Biochemist: An arginine on a target helix faces a cluster of acidic binder side chains at this site. The target is ubiquitin-like small modifier protein 1 from Methanoculleus, and the design is an 84-residue minibinder.

The target sequence is: MQTTGEGGTITVRVRTFAMLRKALPAEEDLVLPAGSNLGDLLDQLTARCPGAADLIFAPEGGLRRYINILKNGRNIHFSGGLETPLEDGDTVAIFPPAGGG

The starting binder is: GLNLNLDPKKDPSFSWASKQGIEVFIDKEGDRYDIAILHGGYAEELTVSVTRVPLGSVRETAIKLAKKMNISPKEVLDLIFNPQ

Co-folded model of the target and the binder:
């Protein structure tokens, strides 16, 4: 069984939508240590842009309600949430709660 | 045409949700528009389609995506053009 650290770094494509585009680019590549999870990715994104943190995280911790985060088109809720493992070449799409108009 | 708020002083992004779990996101990116349609947002399996098109193609593309996803094109168009 392989453990963490064997690949050095991974590159993950991040896509954002709606209100998130006020704080983050529509698309960007992030470089993370091999073995990183979704929580690590979100921490890196929001450390750069505190306004994005308010759109992604609840004040009490964890993800805001009704946010949809997809890894390669599949909702991370069913793959471990913030602990969802990431691999080189993954695409993560972040959809904030949909608004009315 | 499409009645989007394209004023630079206002949010260039629009999103709508139906109670049936259809969510539509339209984001202006340069001279193109990203259209994302999510279906089943309350279910463990979420269907998504995302594409980038010129303004003149937004309506046609929304219809095409709705058909591909087996959801009502009318319902998607109503979300985009007749939001509540």
């Amino acid at each position: 069984m392989q453990t963490t650290g064997e690949g050095g770094t991974i590159t993950v494509r991040v896509r954002t939508f709606a209100m998130l585009r006020k704080a983050l680019p529509a698309e960007e590549d992030l470089v993370l240590p091999a073995g990183s999870n979704l929580g690590d990715l979100l921490d890196q994104l929001t450390a750069r842009c505190p306004g994005a943190a308010d759109l992604i995280f609840a004040p009490e911790g964890g993800l805001r309600r009704y946010i949809n985060i997809l890894k390669n088109g599949r909702n991370i809720h069913f793959s471990g949430g913030l602990e969802t493992p990431l691999e080189d070449g993954d695409t993560v799409a972040i959809f904030p709660p949909a608004g009315g108009g | 045409g499409l009645n989007l708020n394209l004023d630079p002083k206002k949010d260039p992004s629009f999103s709508w949700a139906s109670k049936q779990g259809i969510e539509v996101f339209i984001d202006k990116e340069g001279d193109r528009y990203d259209i994302a349609i999510l279906h089943g947002g309350y279910a463990e399996e979420l269907t998504v389609s995302v594409t980038r098109v010129p303004l003149g193609s937004v309506r046609e593309t929304a219809i095409k995506l709705a058909k591909k996803m087996n959801i009502s094109p009318k319902e998607v168009l109503d979300l985009i053009f007749n939001p509540q």

Structural biologist: That arginine is R21. The binder's strands also cover the target's F17 and F95 and meet its tail around A98 and G99. Every structure here, and every gain, loss or lack of change, is estimated by computation rather than measured.

Biochemist: Each mutant is compared with the baseline, the best design so far. What comes of R to Q at position 52 of the binder?

Structural biologist: R52, in a loop, forms a salt bridge with the target's E27 but lies near the positive R15 and R21. Predicted binding is essentially unchanged, so the baseline stays. Glutamine makes no lasting contact, and losing both attraction and repulsion may even out.

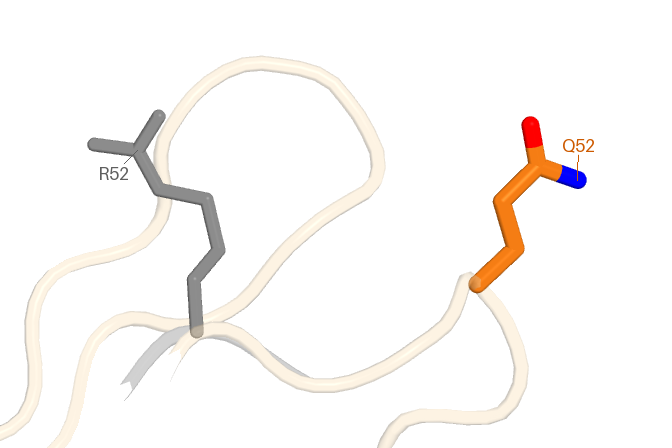
R to Q at position 52, with the old side chain gray and the new one orange; target residues, blue in close-ups, are too distant to appear here. In every panel, a dashed line is a polar contact in that particular model; a bond that most other predictions lack is treated as absent in the text.

Biochemist: And E to R at position 45?

Structural biologist: E45, on the fourth strand, has no stable target partner. The substitution is predicted to diminish binding and is dropped. The arginine lies against the target's R15, and the binder shifts, gaining contacts with R74, N75 and P96 while losing others with A18, L70 and F78. Repulsion between the arginines is a likely cause.

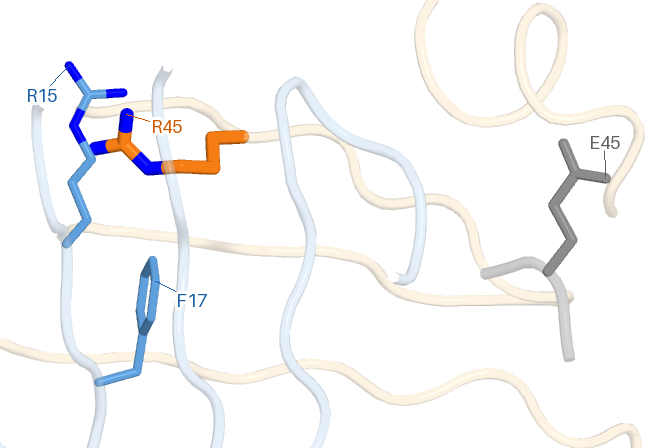
E to R at position 45, with the target's R15 and F17.

Biochemist: What about its neighbor, E to T at position 44?

Structural biologist: E44 rests against the target's F78. The computed effect is neutral, and the baseline stands. Threonine gives up that contact, which suggests it contributes little.

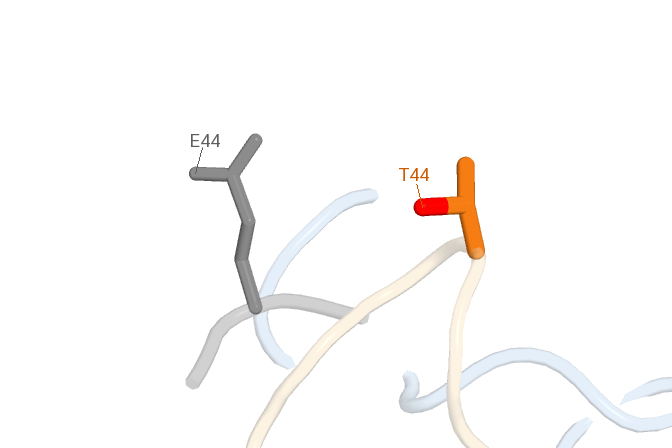
E to T at position 44, with no target residue near enough to draw.

Biochemist: How does D to Y at position 34 fare?

Structural biologist: D34, on the third strand, makes a salt bridge with the target's R21. Tyrosine is predicted to diminish binding sharply, so aspartate stays. The mutant cannot be placed reliably on the target, leaving its contacts unknown. Lost charge and added bulk could both matter.

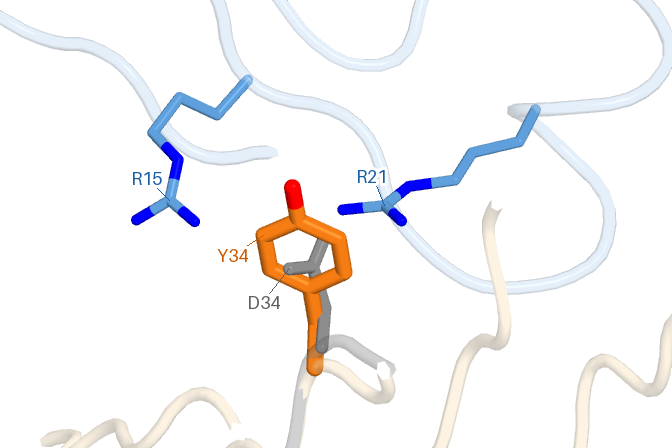
D to Y at position 34, with the target's R15 and R21.

Biochemist: What happens with E to I at position 45?

Structural biologist: The baseline's glutamate still has no steady contact. Isoleucine is predicted to boost binding, and this mutant becomes the baseline. I45 packs against the target's F17. The pose shifts, bringing the binder's F25 onto F17, P96 and P97, while contacts with the target's N68, L70 and F78 lapse. A nonpolar side chain probably suits the F17 ring better than either charged one.

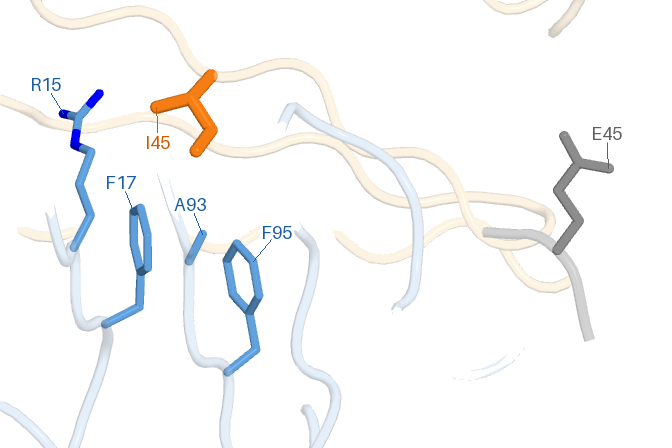
E to I at position 45, with the target's R15, F17, A93 and F95.

Biochemist: With I45 in place, what does H to Y at position 39 do?

Structural biologist: H39, on the third strand, does not engage the target. Expected binding stays level, and histidine remains. Tyrosine finds no partner either. Elsewhere, the binder's L38 reaches the target's L70 and I45 reaches F95, while F25 leaves P97, apparently to no net effect.

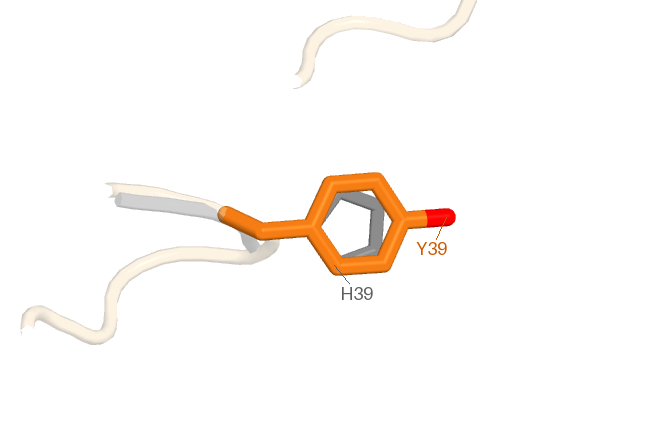
H to Y at position 39, with no target residue in drawing range.

Biochemist: And G to P at position 56?

Structural biologist: G56 sits in the first helix, clear of the target. The prediction shows no real change, so the baseline holds. Proline also stays out of contact. It restricts the backbone far more than glycine does, but this spot seems to tolerate that.

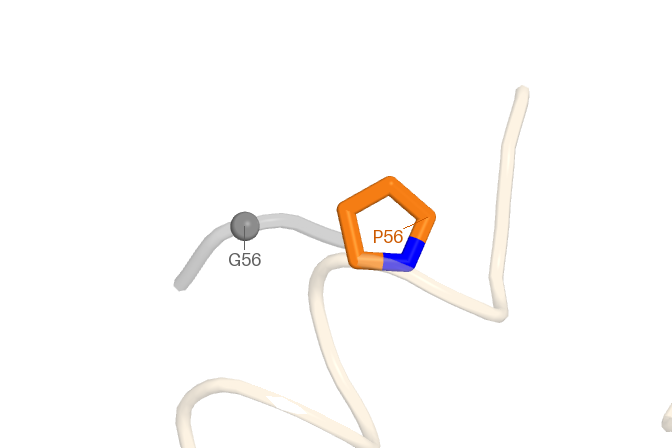
G to P at position 56, with no target residue close enough to show.

Biochemist: What about V to S at position 53?

Structural biologist: V53 is a loop residue with no regular target contact. A boost in binding is predicted, and S53 joins I45 in the baseline. Serine has no partner either, so direct contacts don't explain the gain. The binder's I45 picks up the target's F95, F25 loses P97, and the binder's R32 no longer lies near the like-charged R15. The benefit may therefore be indirect.

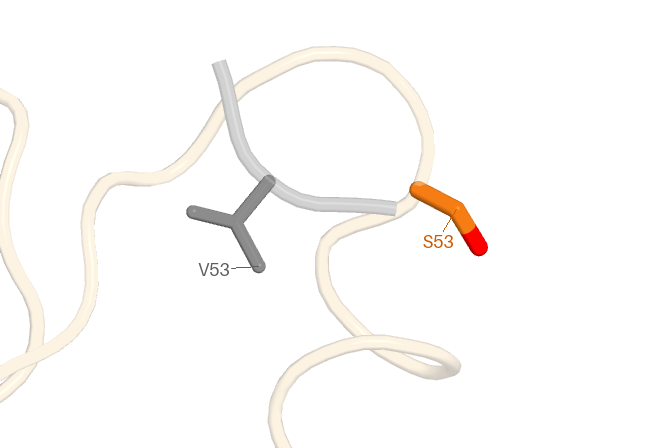
V to S at position 53, with no target residue near enough to appear.

Biochemist: What follows from D to E at position 34?

Structural biologist: In this baseline, D34 forms salt bridges with both R15 and R21 of the target. Glutamate is predicted to diminish binding and is not kept. The bridges survive, but the binder's F25 and A36 come off F17, and I45 comes off F95. Accommodating the longer side chain may disturb the nearby packing, so charge alone seems insufficient.

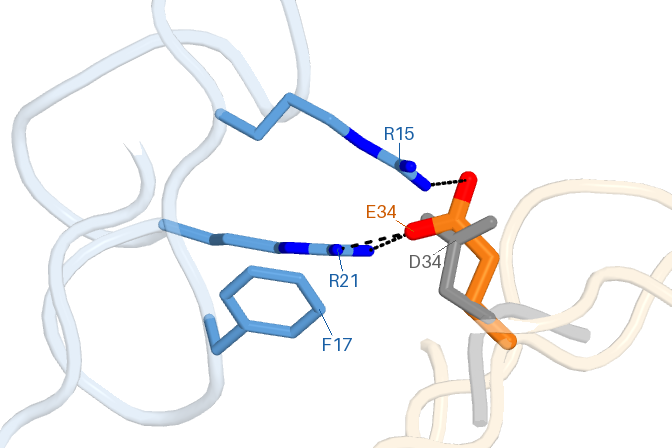
D to E at position 34, with the target's R15, F17 and R21.

Biochemist: And S to Y at position 15, on the binder's first strand?

Structural biologist: S15 touches the target's A98 and hydrogen bonds to the backbone of G99. Modelled binding is about the same, and serine stays. Tyrosine loses those contacts, but the binder's D11 gains a salt bridge with the target's K22, F14 meets A18, and W16 meets A98. These gains may offset the losses here and elsewhere.

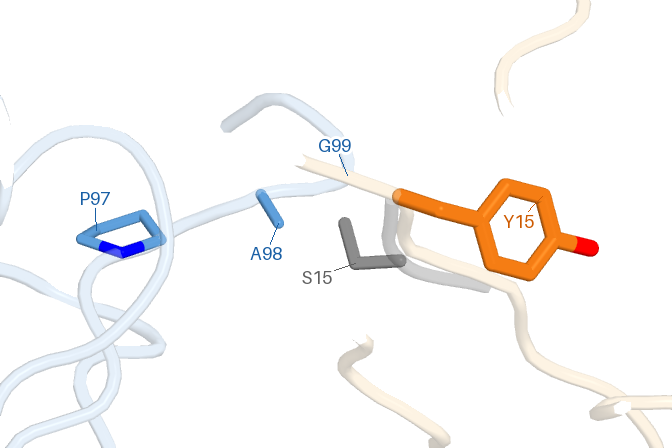
S to Y at position 15, with the target's P97, A98 and G99.

Biochemist: On the same strand, what about S to I at position 13?

Structural biologist: S13 only grazes the target's A18. This substitution is predicted to diminish binding, so it is left behind. Isoleucine makes no persistent contact, while the binder's S15 and W16 actually add contacts with the target's tail. The contacts offer no clear reason for the decline.

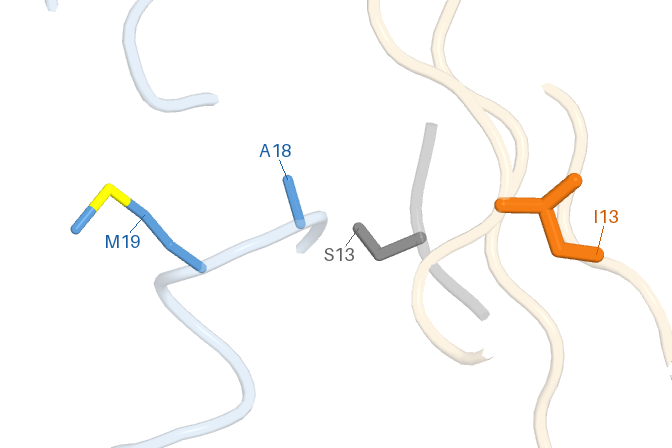
S to I at position 13, with the target's A18 and M19.

Biochemist: How does D to Q at position 34 compare with the baseline?

Structural biologist: The aspartate pairs with the target's R15 and R21. Replacing it is predicted to diminish binding, and D34 is retained. Glutamine manages only a hydrogen bond to R21, and the binder's E29 also loses its salt bridge to that arginine. Taken with tyrosine and glutamate, this suggests the position needs both a negative charge and a short side chain.

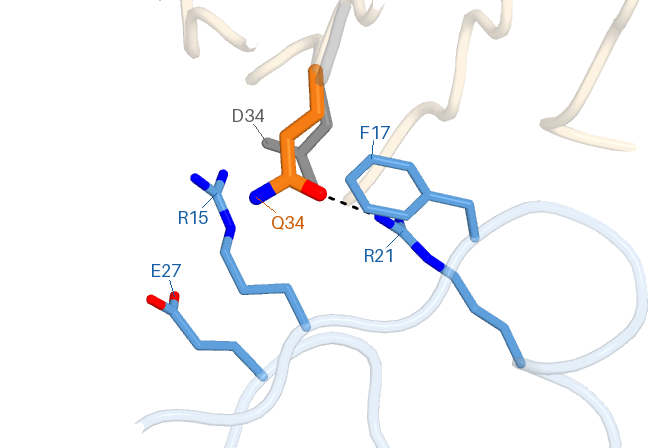
D to Q at position 34, with the target's R15, F17, R21 and E27.

Biochemist: What does F to I at position 25 do?

Structural biologist: F25, on the second strand, nestles among the target's F17, A18, F95, P96 and A98. Isoleucine is predicted to diminish binding greatly, so the baseline is unchanged. Of those partners it keeps only F95, and the binder's S15 and E23 lose their hold on the tail. A smaller, branched side chain probably cannot span the surface that the flat ring covers, even though both are hydrophobic.

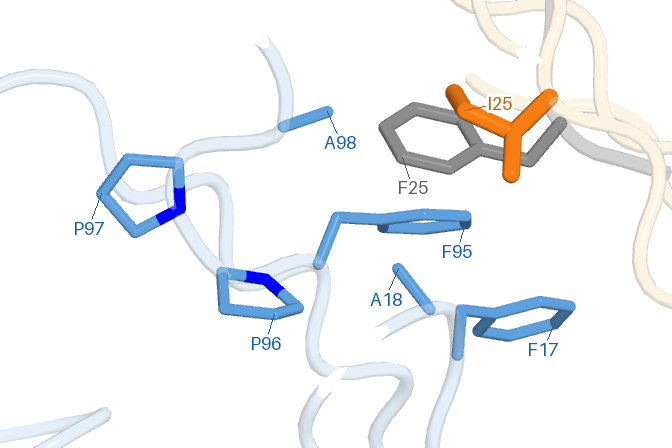
F to I at position 25, with the target's F17, A18, F95, P96, P97 and A98.

Biochemist: And D to L at position 27?

Structural biologist: D27, on the same strand, lies against the target's F17 and R21 and hydrogen bonds to the backbone of A18. The prediction is for severely diminished binding, and the mutant is discarded. No trustworthy bound arrangement emerges. Leucine branches much like aspartate, but its side chain cannot accept a hydrogen bond, which may leave the target's backbone unsatisfied.

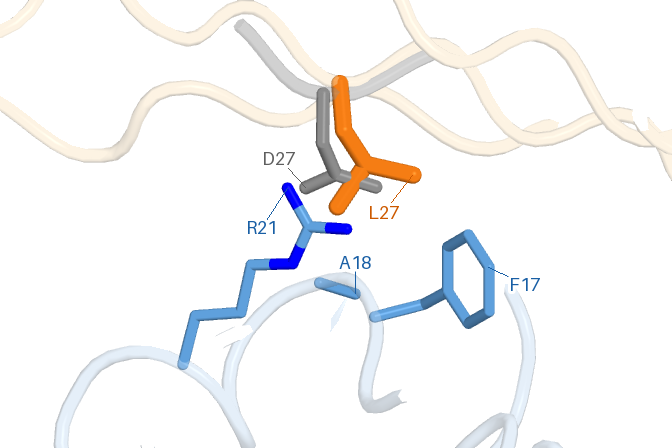
D to L at position 27, with the target's F17, A18 and R21.

Biochemist: What about A to T at position 43?

Structural biologist: A43, on the fourth strand, touches the target's L70 and shares a backbone hydrogen bond with G73. Binding is predicted to hold steady, and alanine stays. Threonine preserves both interactions and adds packing against G73. A bond between backbones needs no particular side chain, which may explain the tolerance.

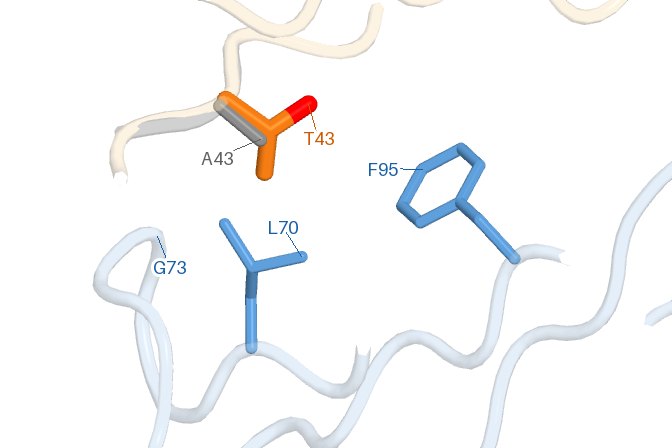
A to T at position 43, with the target's L70, G73 and F95.

Biochemist: How does P to V at position 54 turn out?

Structural biologist: P54, in the first helix, has no consistent contact with the target. Valine is predicted to boost binding and is carried into the baseline. It has no target partner itself, but the backbone of the binder's G41 gains a hydrogen bond to the target's R74, and I45 trades F95 for R15. Removing proline may let the binder settle differently, though the contacts don't establish that.

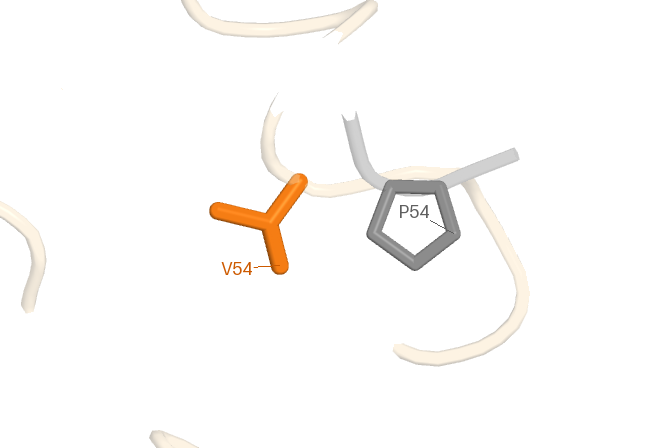
P to V at position 54, with no target residue close enough to draw.

Biochemist: And A to V at position 36?

Structural biologist: A36, on the third strand, sits against the target's F17 and F95. The substitution is predicted to diminish binding by a wide margin, so alanine remains. The mutant's position on the target is too uncertain to assign contacts. There is probably no room for valine's extra methyl groups against those rings.

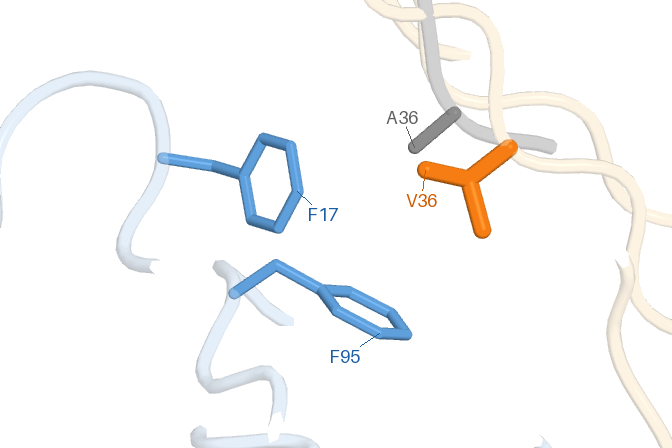
A to V at position 36, with the target's F17 and F95.

Biochemist: Which design comes out best overall?

Structural biologist: The one combining E to I at position 45, V to S at position 53 and P to V at position 54. Together they are predicted to boost binding greatly over the start, with a confidently modelled interface.

Its sequence is: GLNLNLDPKKDPSFSWASKQGIEVFIDKEGDRYDIAILHGGYAEILTVSVTRSVLGSVRETAIKLAKKMNISPKEVLDLIFNPQ

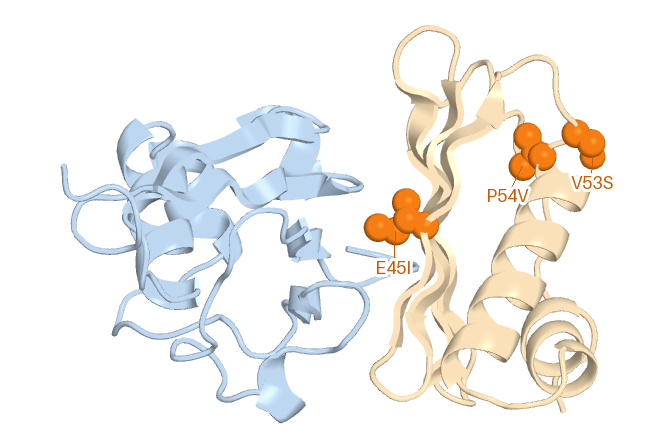
The final complex, with the target pale blue, the binder pale orange and the side chains that differ from the start as orange spheres.

Biochemist: So what does this target want from a binder?

Structural biologist: The predictions favor a closely fitted nonpolar surface over the target's F17 and F95: an aromatic ring at binder position 25, a small alanine at 36 and a hydrophobic side chain such as isoleucine at 45. Beside it they favor aspartates, at 27 to bond with the target's A18 backbone and at 34 to pair with R15 and R21. Serine at 53 and valine at 54 appear to help indirectly.

They disfavor a positive charge at 45, extra bulk at 36, leucine at 27, isoleucine at 13 or 25, and a longer or uncharged side chain at 34. At the center of this interface, size and shape seem to matter as much as charge or hydrophobicity.